Mutating a Minibinder Against a PD-(D/E)XK Nuclease Domain Protein

The target was a PD-(D/E)XK nuclease domain-containing protein from Oceanivirga salmonicida, and the sequence used may represent a single domain of it.

Target sequence: KQVYAKDIKTYERAYRTLIATLFNLSGYYIAKVEQKAGIGEADIILLPAYMTRQAKLIELKCVDTPKDIENKHKEAKEQIEAKKYKDYFTDEQLEGLQIYTMICCNYEVSIREVK

The binder was a miniprotein of 65 residues with two helices.

Starting sequence: EEEEEEEEEEKKEEVELILRLIAKILIYIAEIVGPDIESEEEKRRLLRHLANIYDVIAFIMRSAV

Structure prediction before any mutation:
């Protein structure tokens, strides 16, 4: 239901669940959501499960207009650093960790790798 | 009468938008997972598996409208 247009957190949770579910259905990762990490909660953590070796971290944000997508990618990147989400991982996992930001807008998704 | 027809068309349009979103997410999954897979055979299985997931979801969602 789309009645909570003003509640960005409600929409963000729906996108998070969808993305995590699709990753889990792929069978190559175990997707965990809203995991305690550092001083906050990481949105999506992907742990290798089948023929994969590298953990991944995805921070998800939603915006109302496409022009805000770029700035939101920056905010997500800054949040990953500020909240110390990398603390979730062991030293071995950190060695190959790939980090992404995903920004959702009007049934569209934008993804960026954080270096 | 006319209101009912308009509502059904709006639901169909929303289903197609959601399916487009799901397709884009599945493409991103292929791009994220693919480099971690060493075997070309297994990469083929990945792509086939993701396409099957899309087809099942699309069938269910279109049938509900």
């Amino acid at each position: 239901k789309q009645v909570y247009a003003k509640d960005i957190k409600t929409y963000e949770r729906a996108y998070r669940t969808l993305i995590a579910t699709l990753f889990n259905l792929s069978g190559y990762y175990i997707a965990k959501v809203e995991q305690k990490a550092g001083i906050g909660e990481a949105d999506i953590i992907l742990l290798p499960a089948y023929m994969t070796r590298q953990a991944k971290l995805i921070e998800l944000k939603c915006v109302d207009t496409p022009k805000d997508i770029e700035n939101k990618h920056k905010e997500a990147k800054e949040q990953i650093e500020a909240k110390k989400y990398k603390d979730y991982f062991t030293d071995e996992q950190l060695e190959g960790l790939q980090i992404y930001t995903m920004i959702c807008c009007n049934y569209e998704v934008s993804i960026r790798e954080v270096k | 009468e006319e209101e009912e027809e308009e509502e059904e068309e709006e639901k169909k349009e929303e289903v197609e938008l959601i399916l487009r979103l799901i397709a884009k997410i599945l493409i991103y999954i292929a791009e994220i997972v693919g480099p971690d897979i060493e075997s070309e055979e297994e990469k083929r299985r990945l792509l086939r598996h993701l396409a099957n997931i899309y087809d099942v979801i699309a069938f269910i969602m279109r049938s509900a409208v």

The site on the target included a largely nonpolar helical surface (Y15, L18, I19, L22, F23, L25, S26), strand residues (Y29, K56, Y100, E108 to I111) and loop residues (Y28, Y50 to Q54, Y107). All structures and binding effects described here were predicted by computer, not measured in a laboratory.

Each design was made by mutating the best one so far, called the incumbent, and was compared with it. Mutations always refer to the binder.

1. Following L17E, I29L and I53Y, predicted binding was greatly reduced, and the starting design remained the incumbent. The original side chains had all made nonpolar contacts: L17 and I29, in the first helix, with target Y107 and with target L22 and F23 respectively, and I53, in the second, with target L25. The mutant could not be placed reliably on the target. Added charge, altered branching or extra bulk might each have disturbed the fit, and their effects could not be separated.

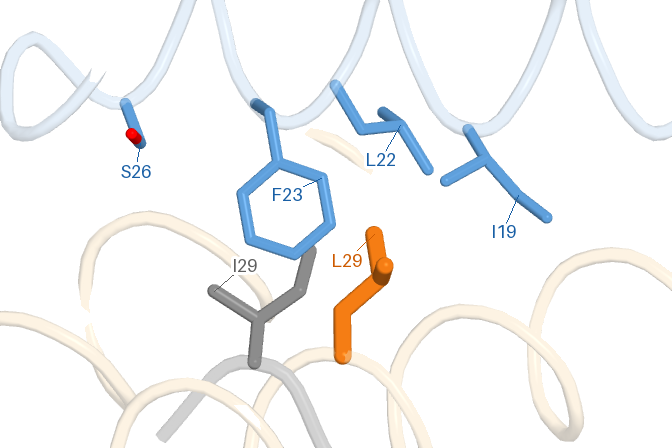
Binder mutation I29L beside target I19, L22, F23 and S26, with the old side chain in gray, the new one in orange and target residues in blue. In every panel, a dashed line is a polar contact in that particular model; some don't hold up in repeat predictions, and the text doesn't count them.

2. The combination of L17K, Y28H and L46F was predicted to be unfavorable for binding. Binder Y28, in the first helix, had hydrogen-bonded to the backbone of target V109 and lain against V109 and I111, while binder L17 and L46 had touched target Y107 and Y28 respectively. No dependable complex emerged. Histidine may have been too short to replace the tyrosine, but three simultaneous changes left the cause open.

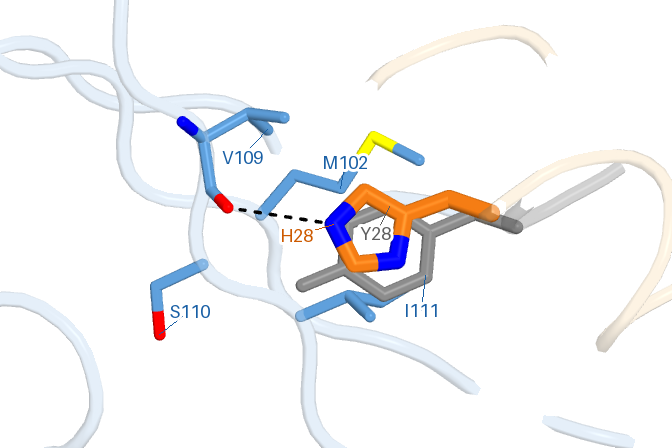
Binder Y28H with target M102, V109, S110 and I111.

3. The E14L, L21S variant was modelled as a much weaker binder than the incumbent. In the first helix, E14 had hydrogen-bonded to target Y107, and L21 had sat among target Y15, L18, Y107, E108 and V109, bridging helix and strand. The mutant's position was uncertain. A small, polar serine would probably have left that space poorly filled, while leucine at position 14 could not form the side-chain hydrogen bond.

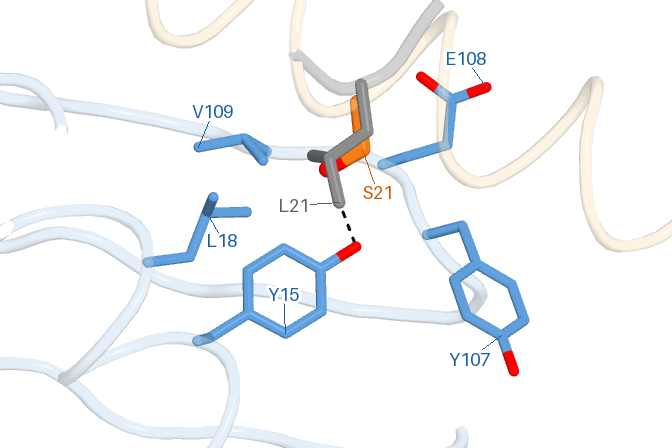
Binder L21S among target Y15, L18, Y107, E108 and V109.

4. In this model, E38Q appeared to leave binding about the same, and it was not retained. E38, in the loop between the binder's helices, had formed a salt bridge with target R53, whereas the neutral glutamine made no lasting contact. Elsewhere, binder K24 shifted its packing from target E108 to V109. The salt bridge evidently contributed little, as is common when water competes for the charged groups.

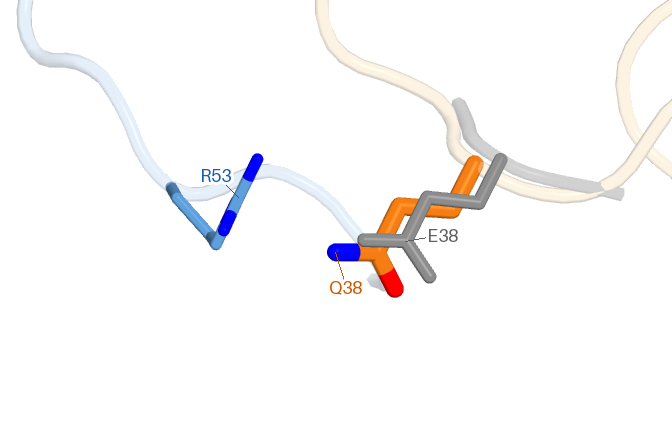
Binder E38Q near target R53.

5. The computed consequence of I25M, I37G and L50N was a large loss of binding. I25, in the first helix, had rested on target L18, I19 and L22. Loop residue I37 had met target Y28, and L50, in the second helix, had only grazed target S26. The prediction gave no trustworthy arrangement for the mutant. A flexible methionine, a glycine without a side chain and a polar asparagine could each have loosened the packing.

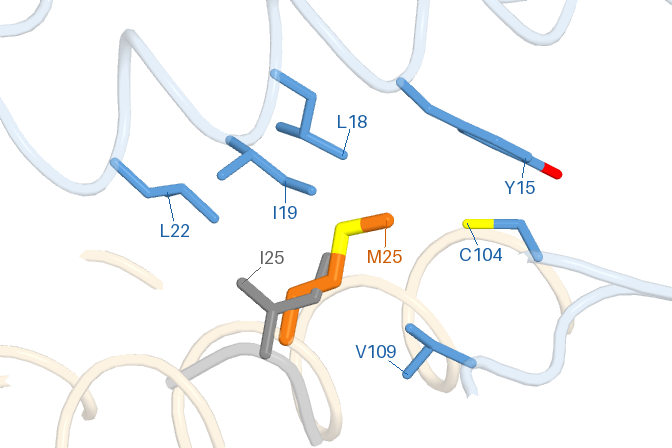
Binder I25M with target Y15, L18, I19, L22, C104 and V109.

6. After E14V and L21V, predicted binding fell sharply. As in design 3, the mutations removed both the glutamate that bonded to target Y107 and the leucine between the target's helix and strand, and no reliable complex resulted. Valine kept position 21 nonpolar, but it is shorter than leucine and less suited to a helix. Since positions 14 and 21 again changed together, neither could be assigned the loss.

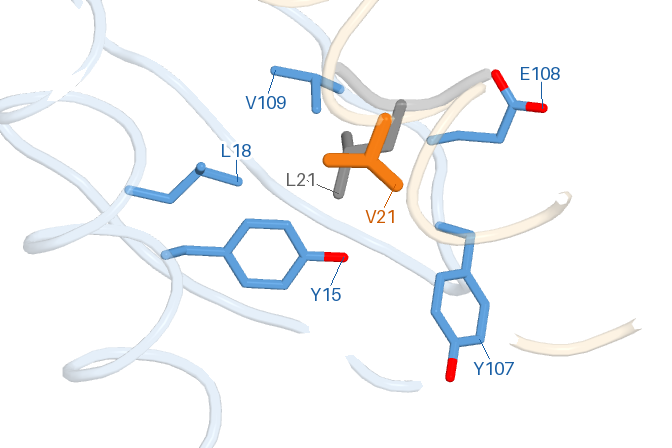
Binder L21V among target Y15, L18, Y107, E108 and V109.

7. L17F alone was predicted to be strongly unfavorable. The leucine had lain against the ring of target Y107, and with phenylalanine the binder no longer had a well-defined placement. Two aromatic rings can pack well, but only when space and angle permit. The result suggested that position 17 required a particular shape as well as nonpolar character.

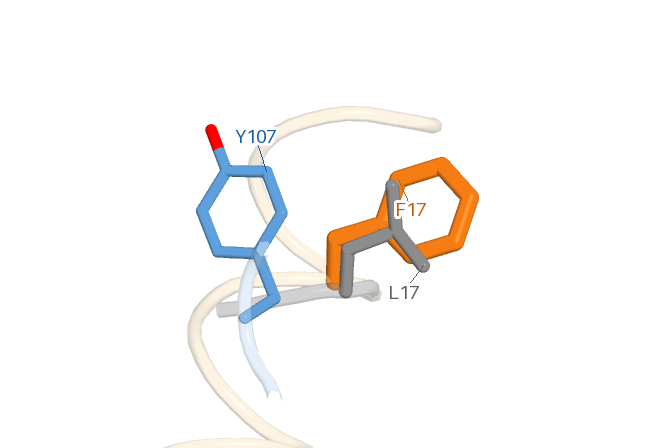
Binder L17F beside target Y107.

8. The E42K, L50A variant was expected to bind far more weakly than the incumbent. E42, in the second helix, had hydrogen-bonded to target Y28 and Y50 and packed against both, along with target M51. Binder L50 had scarcely reached target S26. The mutant's contacts could not be established. Lysine cannot accept hydrogen bonds as a carboxylate does, which offered one explanation, although shortening L50 might also have destabilized the binder itself.

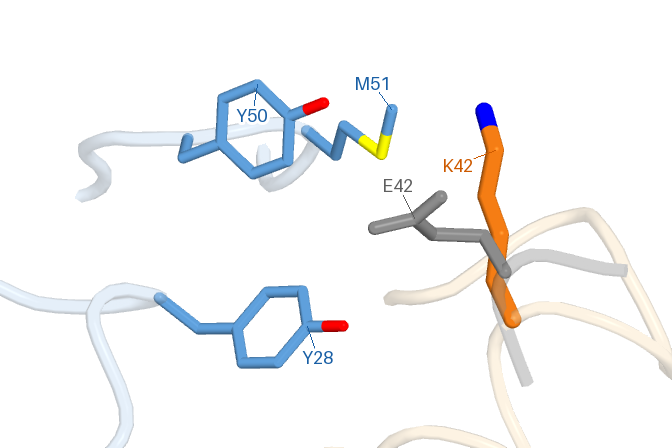
Binder E42K with target Y28, Y50 and M51.

9. In the model, Y28V appeared to make the binder worse at binding the target. Valine lacked both the hydroxyl for bonding to the backbone of target V109 and the ring that had covered V109 and I111, and the complex became uncertain. This single mutation showed that the tyrosine mattered to the prediction, probably because it combined reach, a broad surface and a polar tip.

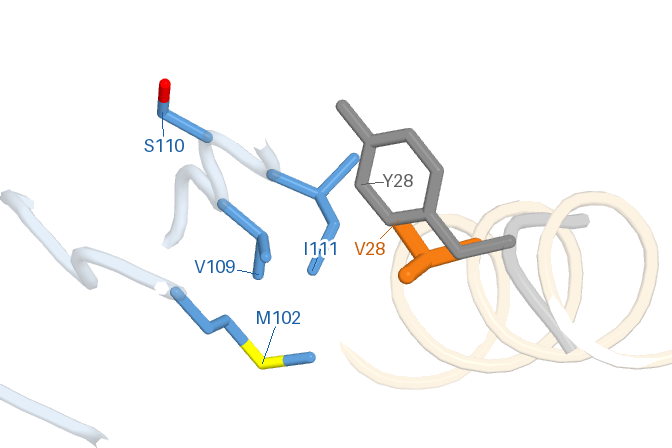
Binder Y28V with target M102, V109, S110 and I111.

10. For L46F, the predicted consequence was a gain in binding, and this design became the incumbent. Both leucine and phenylalanine at this second-helix position lay against target Y28, but the aromatic ring plausibly offered the tyrosine a broader surface. Binder K24 moved its packing from target E108 to V109, binder E42 stopped packing against target Y28, and binder E38 lost its salt bridge to target R53. In hindsight, the loss in design 2, which also contained L46F, probably arose from L17K, Y28H or both.

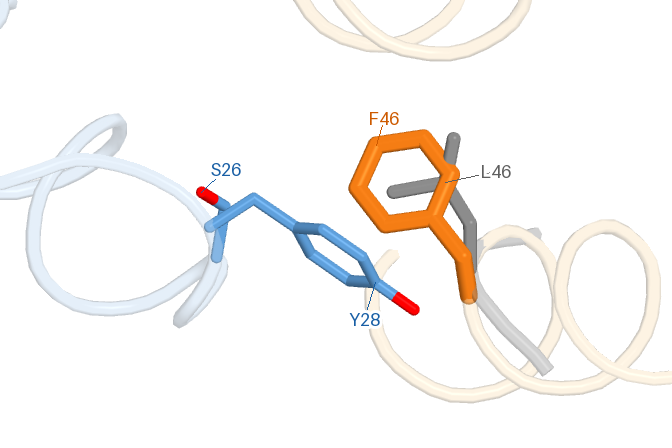
Binder L46F beside target S26 and Y28.

11. Following E38D, predicted binding was reduced, and the L46F design remained the incumbent. Neither the glutamate nor the shorter aspartate held a persistent contact with the target, so the interface did not explain the result. An effect on the shape of the binder's loop was possible but unproven.

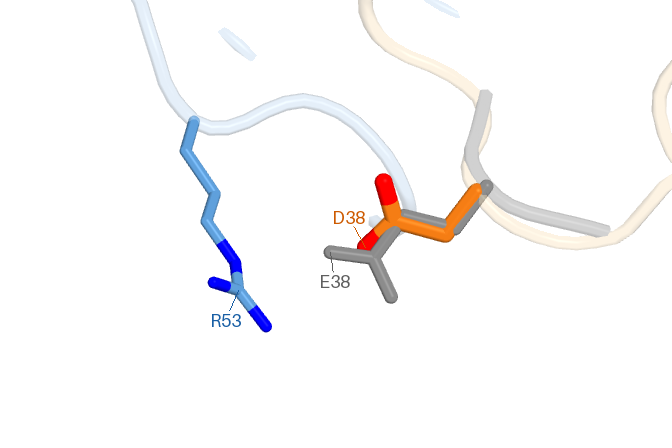
Binder E38D near target R53.

12. Together, D36E and M61L were computed to be favorable, and both passed into the new incumbent. D36, at the end of the first helix, had hydrogen-bonded to target Y29, touched target T52 and formed a salt bridge with target K56. Glutamate, longer by one methylene group, preserved these interactions and also reached target Q54, packing against it and bonding to its backbone. Position 61, in the second helix, had no steady contact before or after. The added reach was the likelier explanation, though D36E was not tested alone.

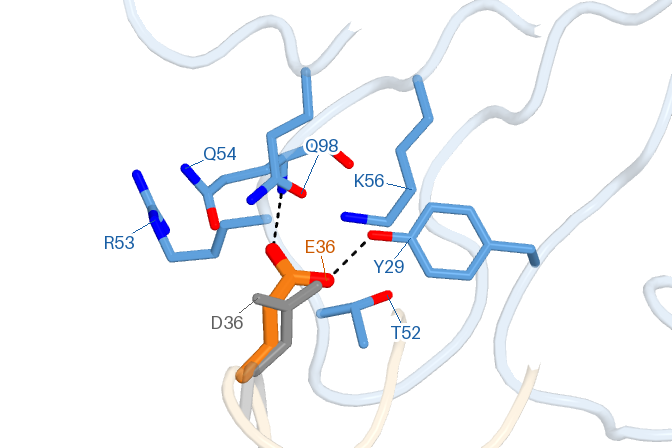
Binder D36E with target Y29, T52, R53, Q54, K56 and Q98.

13. The E3L, E4T, I22V variant was predicted to be a stronger binder and replaced the incumbent. Positions 3 and 4, in the binder's N-terminal loop, made no lasting target contact in either form. In the first helix, I22 had touched target L18 and L22, while the smaller valine touched only L18. These contacts did not account for the gain. Relief of crowding or the removal of negative charge from the acidic terminus might have contributed.

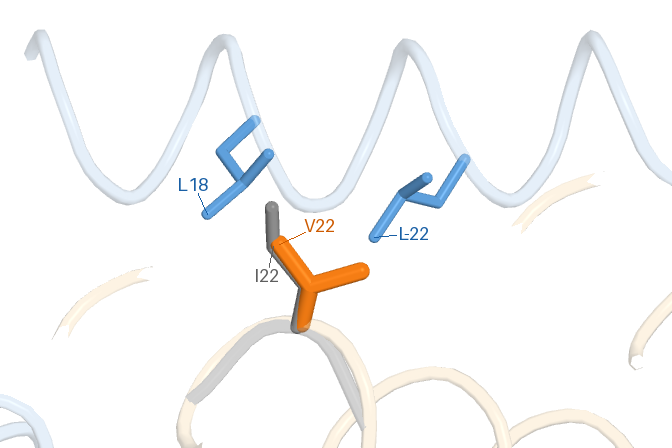
Binder I22V beside target L18 and L22.

14. As modelled, L17I with F46Q left the binder much worse at binding the target. Binder L17 and F46 had each rested against a target tyrosine, Y107 and Y28 respectively, and the mutant yielded no credible complex. Isoleucine moved the side-chain branch closer to the backbone, and glutamine replaced an aromatic face with a polar amide. Either could have spoiled the packing against a ring.

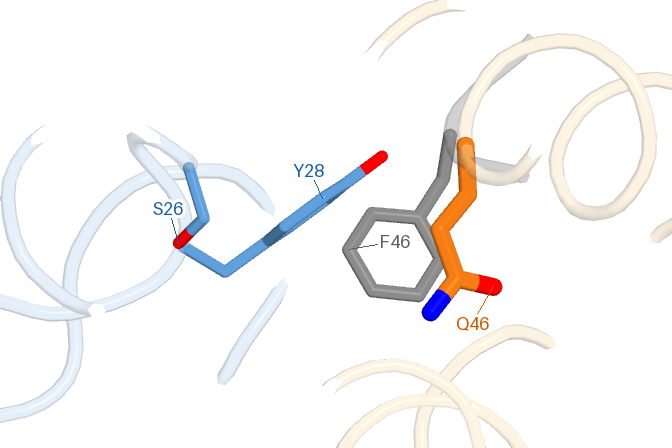
Binder F46Q beside target S26 and Y28.

15. The computed effect of V56S was a gain in binding, and the mutation was carried into the incumbent. Neither valine nor serine at this second-helix position made a steady contact with the target. Any benefit was therefore presumably indirect, and the contacts gave no reason for it.

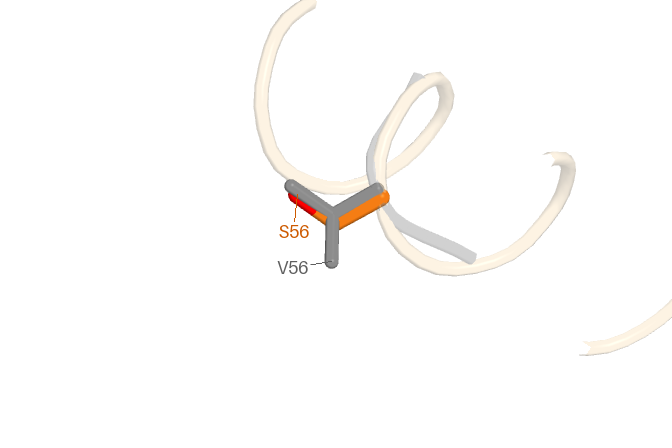
Binder V56S, with no target residue close enough to be drawn.

16. Following L17E, this time on its own, predicted binding was greatly reduced. The glutamate still lay against target Y107, so the persistence of a contact was no guarantee of its quality. A carboxylate is costly to remove from water and was probably a poor partner for the ring. This mutation might have sufficed to cause the loss in design 1.

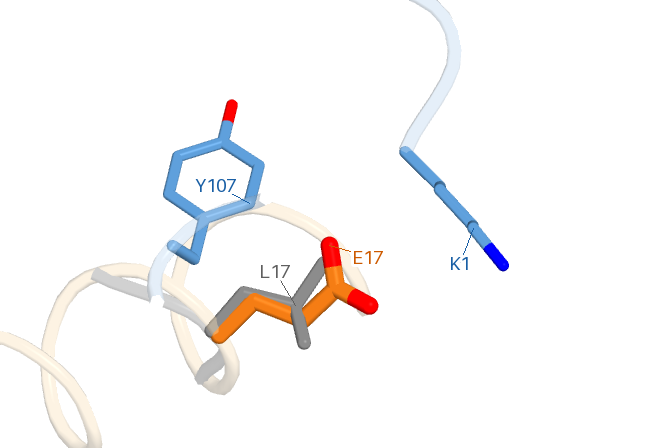
Binder L17E with target K1 and Y107.

17. The pairing of E14D and L17R was highly unfavorable in the prediction. The shorter aspartate lost the hydrogen bond to target Y107 and only brushed that residue, while arginine stayed against it. Nearby, binder I18 lost contact with target Y107, and binder L21 with target E108. This stretch of helix seemed to have become less well seated, although the share due to each mutation was unknown.

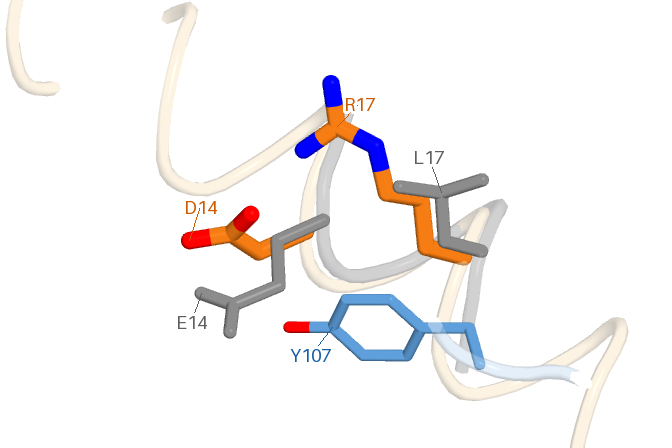
Binder E14D and L17R beside target Y107.

18. The E36Q, L50N variant was predicted to bind much more weakly than the incumbent. Glutamine at position 36 kept the hydrogen bond to target Y29 and the contact with T52, but lost the salt bridge to target K56 and its hold on Q54. Binder L50, which by then packed against target S26, gave way to an asparagine that hardly met it. Further off, binder I25 lost target I19, and binder Y28 lost both its hydrogen bond and its packing with target V109. Either the missing charge or the polar residue at position 50 could have unsettled the interface.

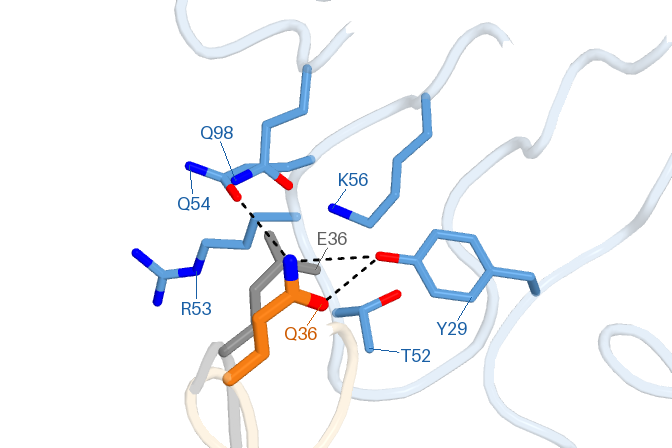
Binder E36Q with target Y29, T52, R53, Q54, K56 and Q98.

The best binder in the predictions was design 15, which carried E3L, E4T, I22V, D36E, L46F, V56S and M61L. Its computed binding was far better than that of the starting design, and its interface was modelled with confidence.

Final sequence: EELTEEEEEEKKEEVELILRLVAKILIYIAEIVGPEIESEEEKRRFLRHLANIYDSIAFILRSAV

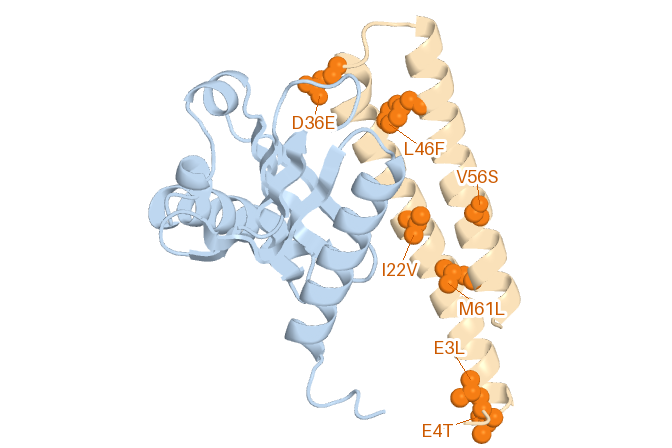
The final complex, with the target in pale blue, the binder in pale orange and the side chains that differ from the start as orange spheres.

Against this target, the predictions favored a nonpolar binder surface, with L21, V22, I25, L26 and I29 covering the target helix, and I32 and V33 extending toward the strands. Single mutations gave the clearest support to three binder residues: leucine at 17 against target Y107, tyrosine at 28 against target V109 and I111, and phenylalanine at 46 against target Y28. Evidence from combined mutations also favored keeping leucine at 21 and 50, and placing glutamates at 14, 36 and 42, within reach of target Y107, of Y29, Q54 and K56, and of Y28, respectively.

The predictions argued against charge or aromatic bulk at binder position 17, a small side chain at 28 and aspartate at 38, although the salt bridge from 38 to target R53 appeared dispensable. Less certainly, they disfavored shortening 14 or 21, removing the negative charge at 36 or 42, and putting a polar amide at 46 or 50.